Side-chain swaps in a nanobody against a bacterial protein

The target is the bacterial probable Fe(2+)-trafficking protein.

Target sequence: MSRTVMCRKYHEELPGLDRPPYPGAKGEDIYNNVSRKAWDEWQKHQTMLINERRLNMMNAEDRKFLQQEMDKFLSGEDYAKADGYVPPSA

Starting nanobody, numbered sequentially rather than by an antibody scheme: QLQLVESGGGLVQAGGSMRLSCAASRNIILYQVGWHRQAPGKQRELVAKIFFGETDYADSVKGRFTISRDNTKNTVYLQMNSLKVEDTAVYYCVAIIFFSDPPYWGQGTQVTVSS

The two are predicted to dock like this:
Amino acid sequence: MSRTVMCRKYHEELPGLDRPPYPGAKGEDIYNNVSRKAWDEWQKHQTMLINERRLNMMNAEDRKFLQQEMDKFLSGEDYAKADGYVPPSA
Amino acid sequence: QLQLVESGGGLVQAGGSMRLSCAASRNIILYQVGWHRQAPGKQRELVAKIFFGETDYADSVKGRFTISRDNTKNTVYLQMNSLKVEDTAVYYCVAIIFFSDPPYWGQGTQVTVSS
């Protein structure tokens, strides 16, 4: 039996992660409030951001940027409005 | 909560090769992982880092050192070739989660390059 969470992004009960993806409070927040679907989509987006911007986690501004992008991505507003997904041309 | 253990250091002759390993106590696929080194009387400096497949190297080691990771073993490697006396240092493994500070550091492993 898989666990479910009320997903912050999609506003519905969806399968959750098996464990927190990070240690500490941030990991617990994601574990309790973000579905596996939303998390997997964020991982793909995160990879693109890291590669395109050559982010360095030892740099405080880069950490802040990535944190802000994660929070926006997982907020639910963009996906609730864009049910007819269109892939990016690039 | 994350523990890092370095191994593979020791004494090596100039021109030789050595591979360092950094074993993590849990999955580190989401972490930026790097190697830093500190020579006697010098400040700790970045040697190499890897983050979601992107690698970066200090100019002094480009072409000689290669960082890689094996996510199935929770391990990051530093392959060091064409070693020079100036590569002598304590080498530290470091991992950082993008939304937290400070980083997680290993205890270090000594690399000594003899001429």

All structures and binding effects here are computed, and none has been tested by experiment.

Consider phenylalanine 98 to leucine, in the binder's CDR3 loop. Predicted affinity rises relative to the starting design. Leucine keeps the ring's contacts with target Tyr22, Met57, Leu66 and Gln67 and trades Met70 for Arg63, while binder Phe99 gains target Gln67 and Met70. The smaller side chain may let its neighbour settle closer. This mutant becomes the parent, the design that the next swap is made on and compared with.

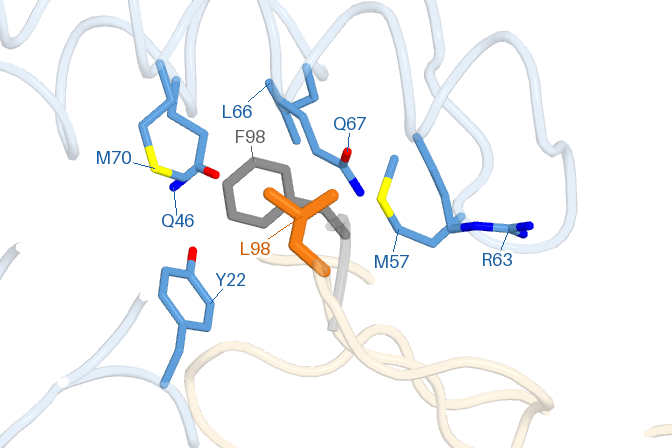
Phenylalanine 98 (gray) to leucine (orange), with target residues including Tyr22, Leu66 and Gln67 in blue. Only one of the repeated predictions is pictured each time, with dashes for its possible hydrogen bonds; a bond that most other predictions lack is treated as absent in the text.

With leucine 30 to tyrosine in CDR1 and glycine 53 to asparagine in CDR2, the binder is expected to hold the target less tightly. Tyr30 gives up target Tyr22 to reach Trp39 and Gln43, hydrogen bonding to the tryptophan, but binder Gln32 loses its hydrogen bonds. That loss may outweigh the gain. Binder position 53 makes no lasting contact either way, though it could still contribute. Neither swap is kept.

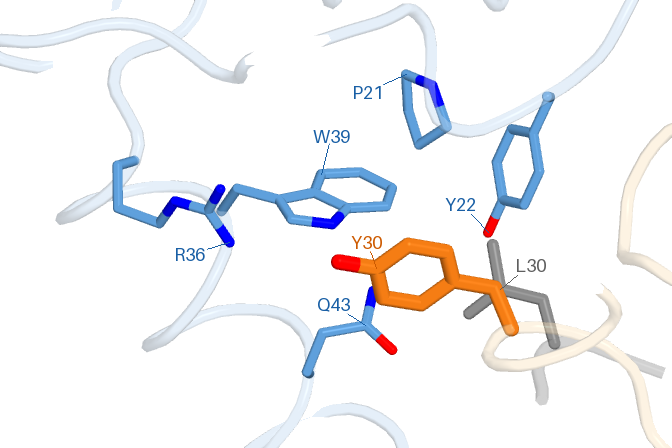
Leucine 30 to tyrosine, beside target Pro21, Trp39 and Gln43.

For phenylalanine 52 to leucine in CDR2 with proline 102 to valine in CDR3, the computed verdict is beneficial. Leu52 rests against target Gln46 and Ile50 as the ring did, and neither residue at binder position 102 steadily touches the target. The benefit may be indirect: the backbone of binder Ser100 now hydrogen bonds to target Arg63, and framework Trp105 meets target Met58. Both swaps join the parent.

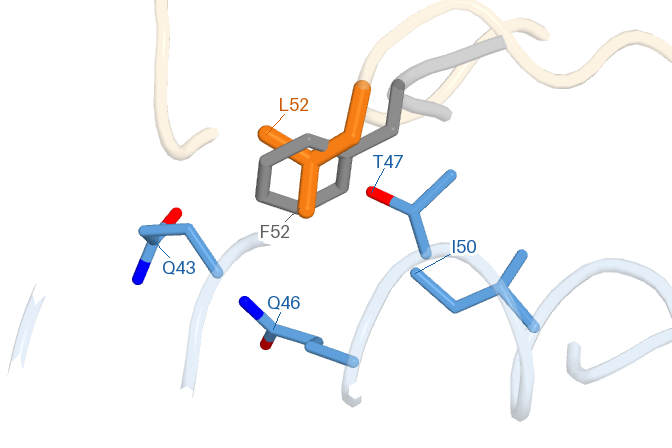
Phenylalanine 52 to leucine, beside target Gln46 and Ile50.

Take phenylalanine 51 to asparagine in CDR2 with isoleucine 96 to tryptophan in CDR3. Predicted affinity falls far below the parent's. The asparagine exchanges hydrophobic packing on target Ile50, Met57 and Leu66 for a hydrogen bond to the backbone of target Leu55. Binder Trp96 and Ser100 both lose their hold on target Arg63. Either swap could be responsible, and both are dropped.

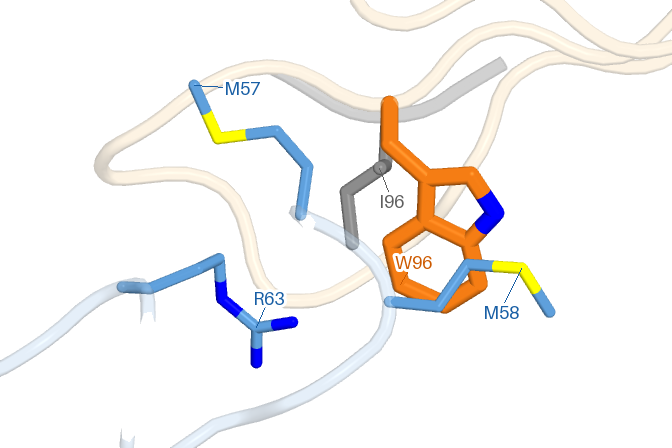
Isoleucine 96 to tryptophan, beside target Met57, Met58 and Arg63.

With phenylalanine 99 to glycine in CDR3, modelled binding is much weaker. The ring lay against target Tyr22, Lys26, Gln67 and Met70, whereas glycine only grazes Gln67. Binder Leu98 picks up target Met70, but that apparently cannot make up for a missing side chain and perhaps a floppier loop. The parent stands.

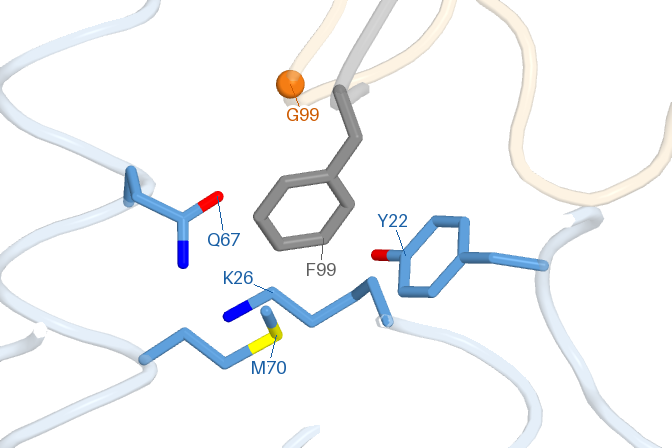
Phenylalanine 99 to glycine, beside target Tyr22, Lys26, Gln67 and Met70.

For glutamine 32 to valine in CDR1, the predicted verdict is strongly detrimental. Glutamine hydrogen bonds to target Asn56 and the backbone of target Met57, which valine's side chain cannot do. The mutant's modelled placement is too uncertain to read contacts from, so this explanation rests on the parent alone. Gln32 stays.

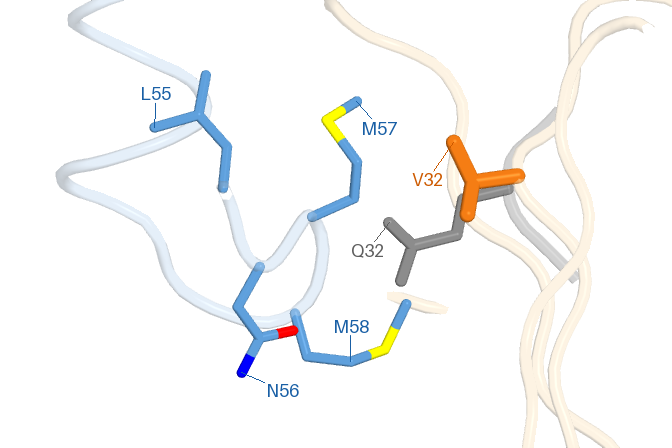
Glutamine 32 to valine, beside target Asn56 and Met57.

Consider leucine 98 to methionine in CDR3. Predicted affinity is about level with the parent's. Methionine retains target Leu66 and Gln67, leaves Tyr22 and Arg63, and adds Met70, while its backbone hydrogen bonds to Gln67. The exchanges between these similarly sized hydrophobic residues seem to cancel, and leucine is retained.

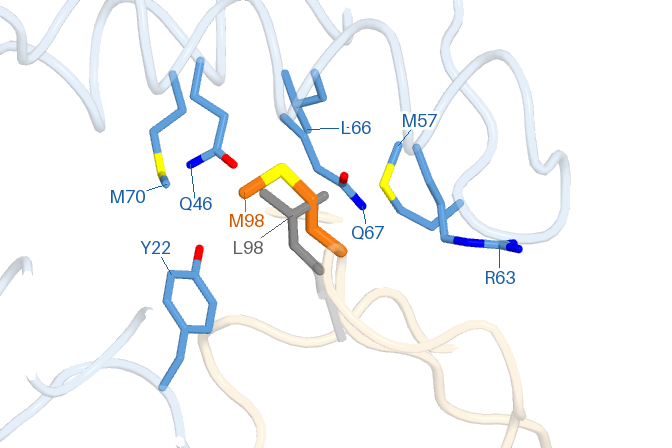
Leucine 98 to methionine, beside target Leu66, Gln67 and Met70.

With leucine 30 to asparagine in CDR1 and glutamate 54 to serine in CDR2, the binder is predicted to grip more tightly. Where leucine leaned on target Pro21 and Tyr22, Asn30 hydrogen bonds to target Gln43 and the Pro21 backbone. Where glutamate lay along target Thr47, Ile50 and Asn51, Ser54 hydrogen bonds to that asparagine. Short polar groups plausibly suit these polar partners, though their contributions cannot be separated. Both enter the parent.

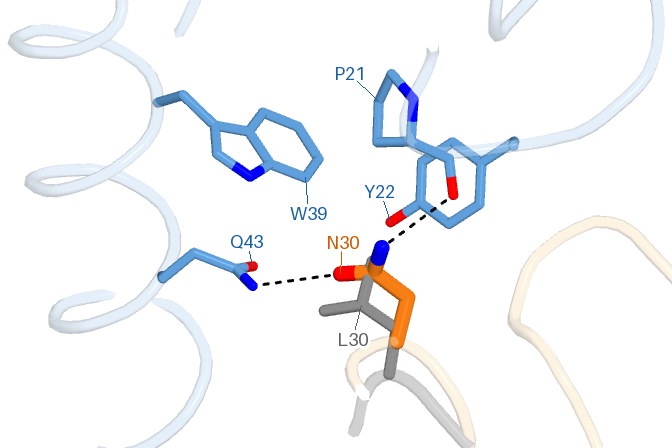
Leucine 30 to asparagine, beside target Pro21, Tyr22 and Gln43.

For glutamine 32 to alanine in CDR1, the computed verdict is a large loss. Alanine still touches target Met57 but cannot hydrogen bond to its backbone or to target Asn56. Together with the valine result, this suggests that the target loop needs a polar partner here and that hydrophobic contact is not enough. The swap is discarded.

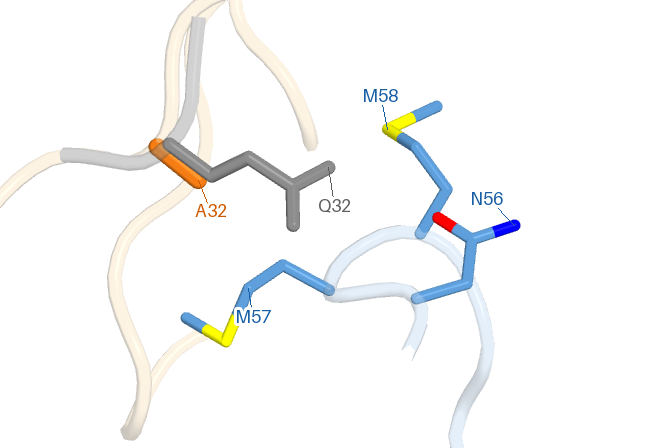
Glutamine 32 to alanine, beside target Asn56, Met57 and Met58.

Take phenylalanine 99 to tyrosine in CDR3. Predicted affinity is essentially unchanged. Both rings contact target Tyr22, Lys26, Gln67 and Met70, and the added hydroxyl appears to find no partner. The parent keeps Phe99.

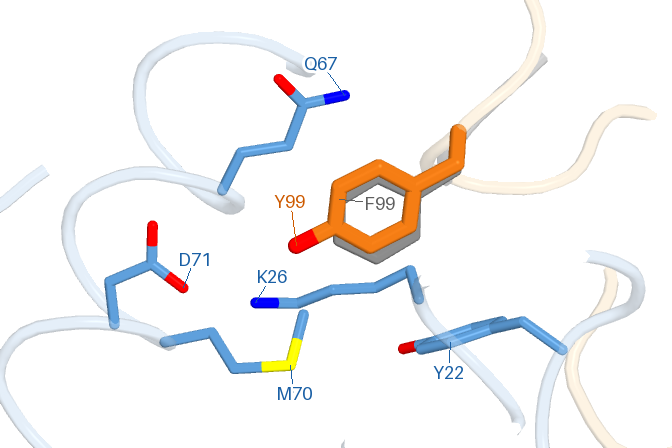
Phenylalanine 99 to tyrosine, beside target Tyr22, Lys26, Gln67 and Met70.

With aspartate 56 to leucine in CDR2 and leucine 98 to isoleucine in CDR3, binding is expected to weaken. The first swap removes a salt bridge to target Arg54 and supplies no stable contact in return. The second trades target Arg63 for Met57 and Met70. The lost charge pair is a plausible cause, but isoleucine's branching may also matter. Neither is carried forward.

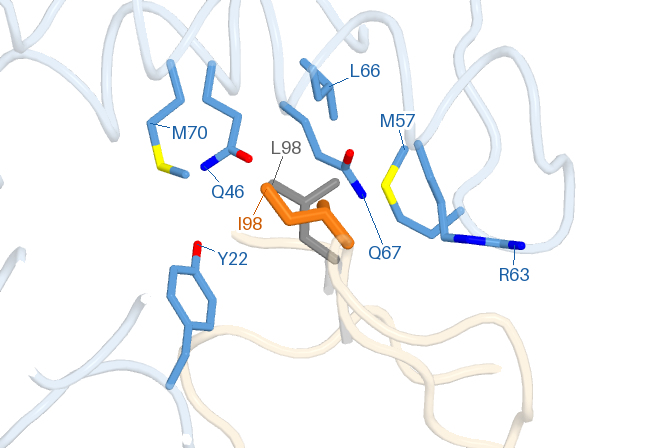
Leucine 98 to isoleucine, beside target Met57, Arg63 and Met70.

For valine 94 to alanine with isoleucine 97 to leucine, both in CDR3, the modelled verdict is detrimental. Alanine no longer reaches target Met58, while Leu97 keeps target Tyr22 and adds Pro23. Uncovering the methionine may cost more than the new contact returns. The parent is unchanged.

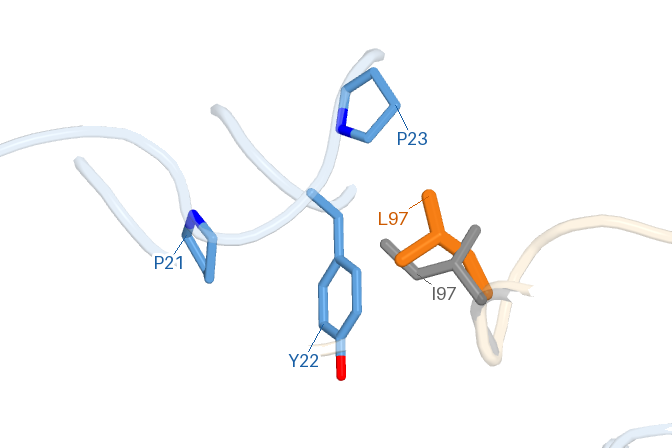
Isoleucine 97 to leucine, beside target Pro21, Tyr22 and Pro23.

Consider phenylalanine 99 to valine in CDR3. Predicted affinity rises above the parent's. Valine keeps target Tyr22 and Lys26 while releasing Gln67 and Met70, and binder Leu98 takes over the methionine. Since glycine fares badly here and tyrosine changes little, the position seems to need packing on target Tyr22 and Lys26 without needing a ring. This mutant becomes the parent.

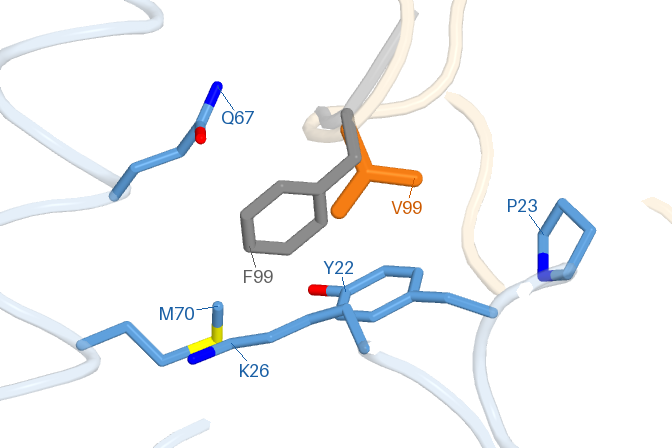
Phenylalanine 99 to valine, beside target Tyr22 and Lys26.

With lysine 49 to serine and phenylalanine 51 to leucine, both in CDR2, predicted binding is far weaker. Serine loses the lysine's contact with target Asn56 and its hydrogen bond to the backbone of target Leu55. Leucine keeps target Ile50 and Met57 but misses Gln46 and Thr47. Both replacements may simply be too short, and neither is kept.

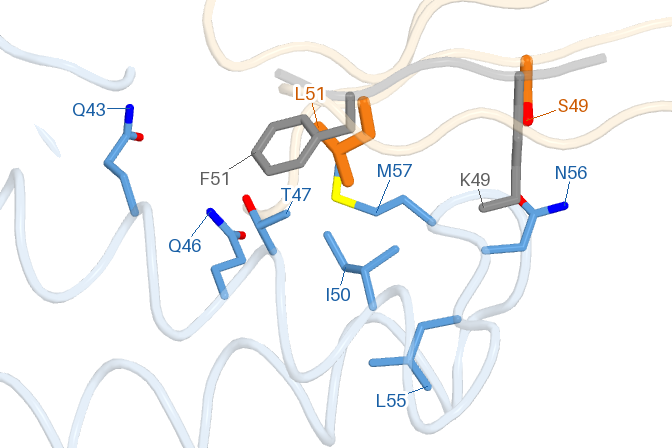
Phenylalanine 51 to leucine and lysine 49 to serine, beside target Ile50, Leu55, Asn56 and Met57.

For phenylalanine 51 to histidine with serine 54 to arginine, both in CDR2, the computed verdict is sharply unfavorable. Histidine, like leucine, touches target Ile50 and Met57 without reaching Gln46 and Thr47. The arginine preserves the hydrogen bond to target Asn51 and adds contact with target Ile50. A smaller, more polar ring may fit poorly, though the arginine's bulk and charge could also hurt. The parent stands.

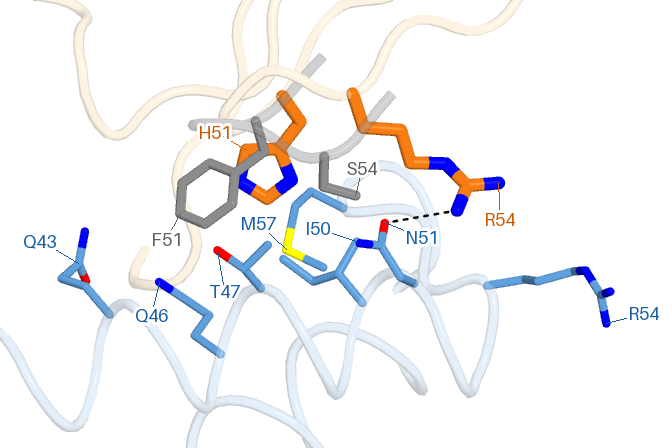
Phenylalanine 51 to histidine and serine 54 to arginine, beside target Ile50, Asn51, Arg54 and Met57.

Take lysine 49 to tryptophan in CDR2 with proline 103 to tryptophan in CDR3. Predicted affinity drops steeply. The nanobody docks differently, with Trp49 on target Ile50 instead of Leu55 and Asn56, and Trp103 on target Met57 and Arg63 instead of Met58. The original arrangement probably cannot accommodate one or both bulky rings. Both swaps are dropped.

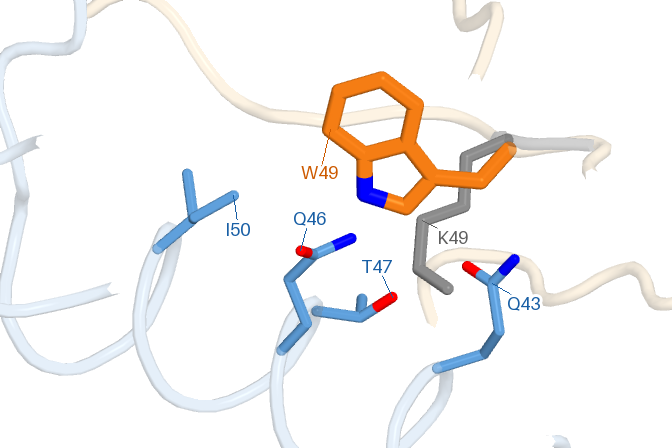
Lysine 49 to tryptophan, with the old binder laid onto the new pose, beside target Gln46, Thr47 and Ile50.

The best design of the series carries Asn30, Leu52, Ser54, Leu98, Val99 and Val102. It is predicted to bind far better than the start, and its interface is modelled with confidence.

Its sequence: QLQLVESGGGLVQAGGSMRLSCAASRNIINYQVGWHRQAPGKQRELVAKIFLGSTDYADSVKGRFTISRDNTKNTVYLQMNSLKVEDTAVYYCVAIILVSDVPYWGQGTQVTVSS

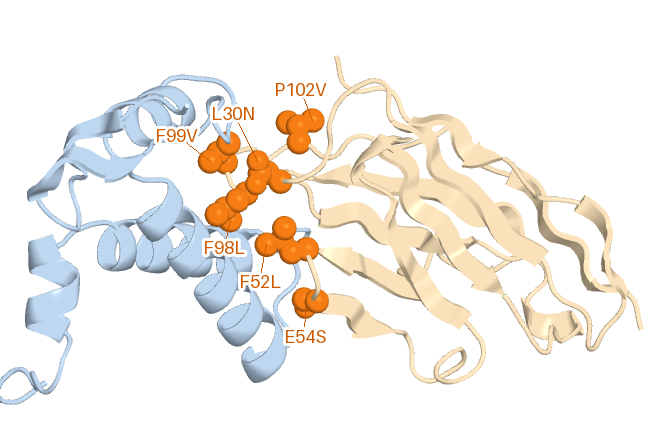
The final complex, with the target pale blue, the binder pale orange and side chains that differ from the start as orange spheres.

The predictions favor a hydrophobic CDR3 with moderately sized side chains: leucine or methionine at 98 against the target helix bearing Leu66, Gln67 and Met70, and valine at 99 against target Tyr22 and Lys26. Binder Val94, Ile96, Pro103 and Trp105 gather around target Met58. Among polar contacts, the clearest case is binder Gln32, bonded to target Asn56 and Met57.

On the less direct evidence of paired swaps, the predictions also favor a binder with short hydrogen bonding residues at 30 and 54, leucine at 52, Phe51 across target Ile50 and Met57, Lys49 reaching the backbone of target Leu55, and Asp56 paired with target Arg54. They argue against glycine at 99, small nonpolar residues at 32, smaller or more polar residues at 51, and tryptophan at 49, 96 or 103.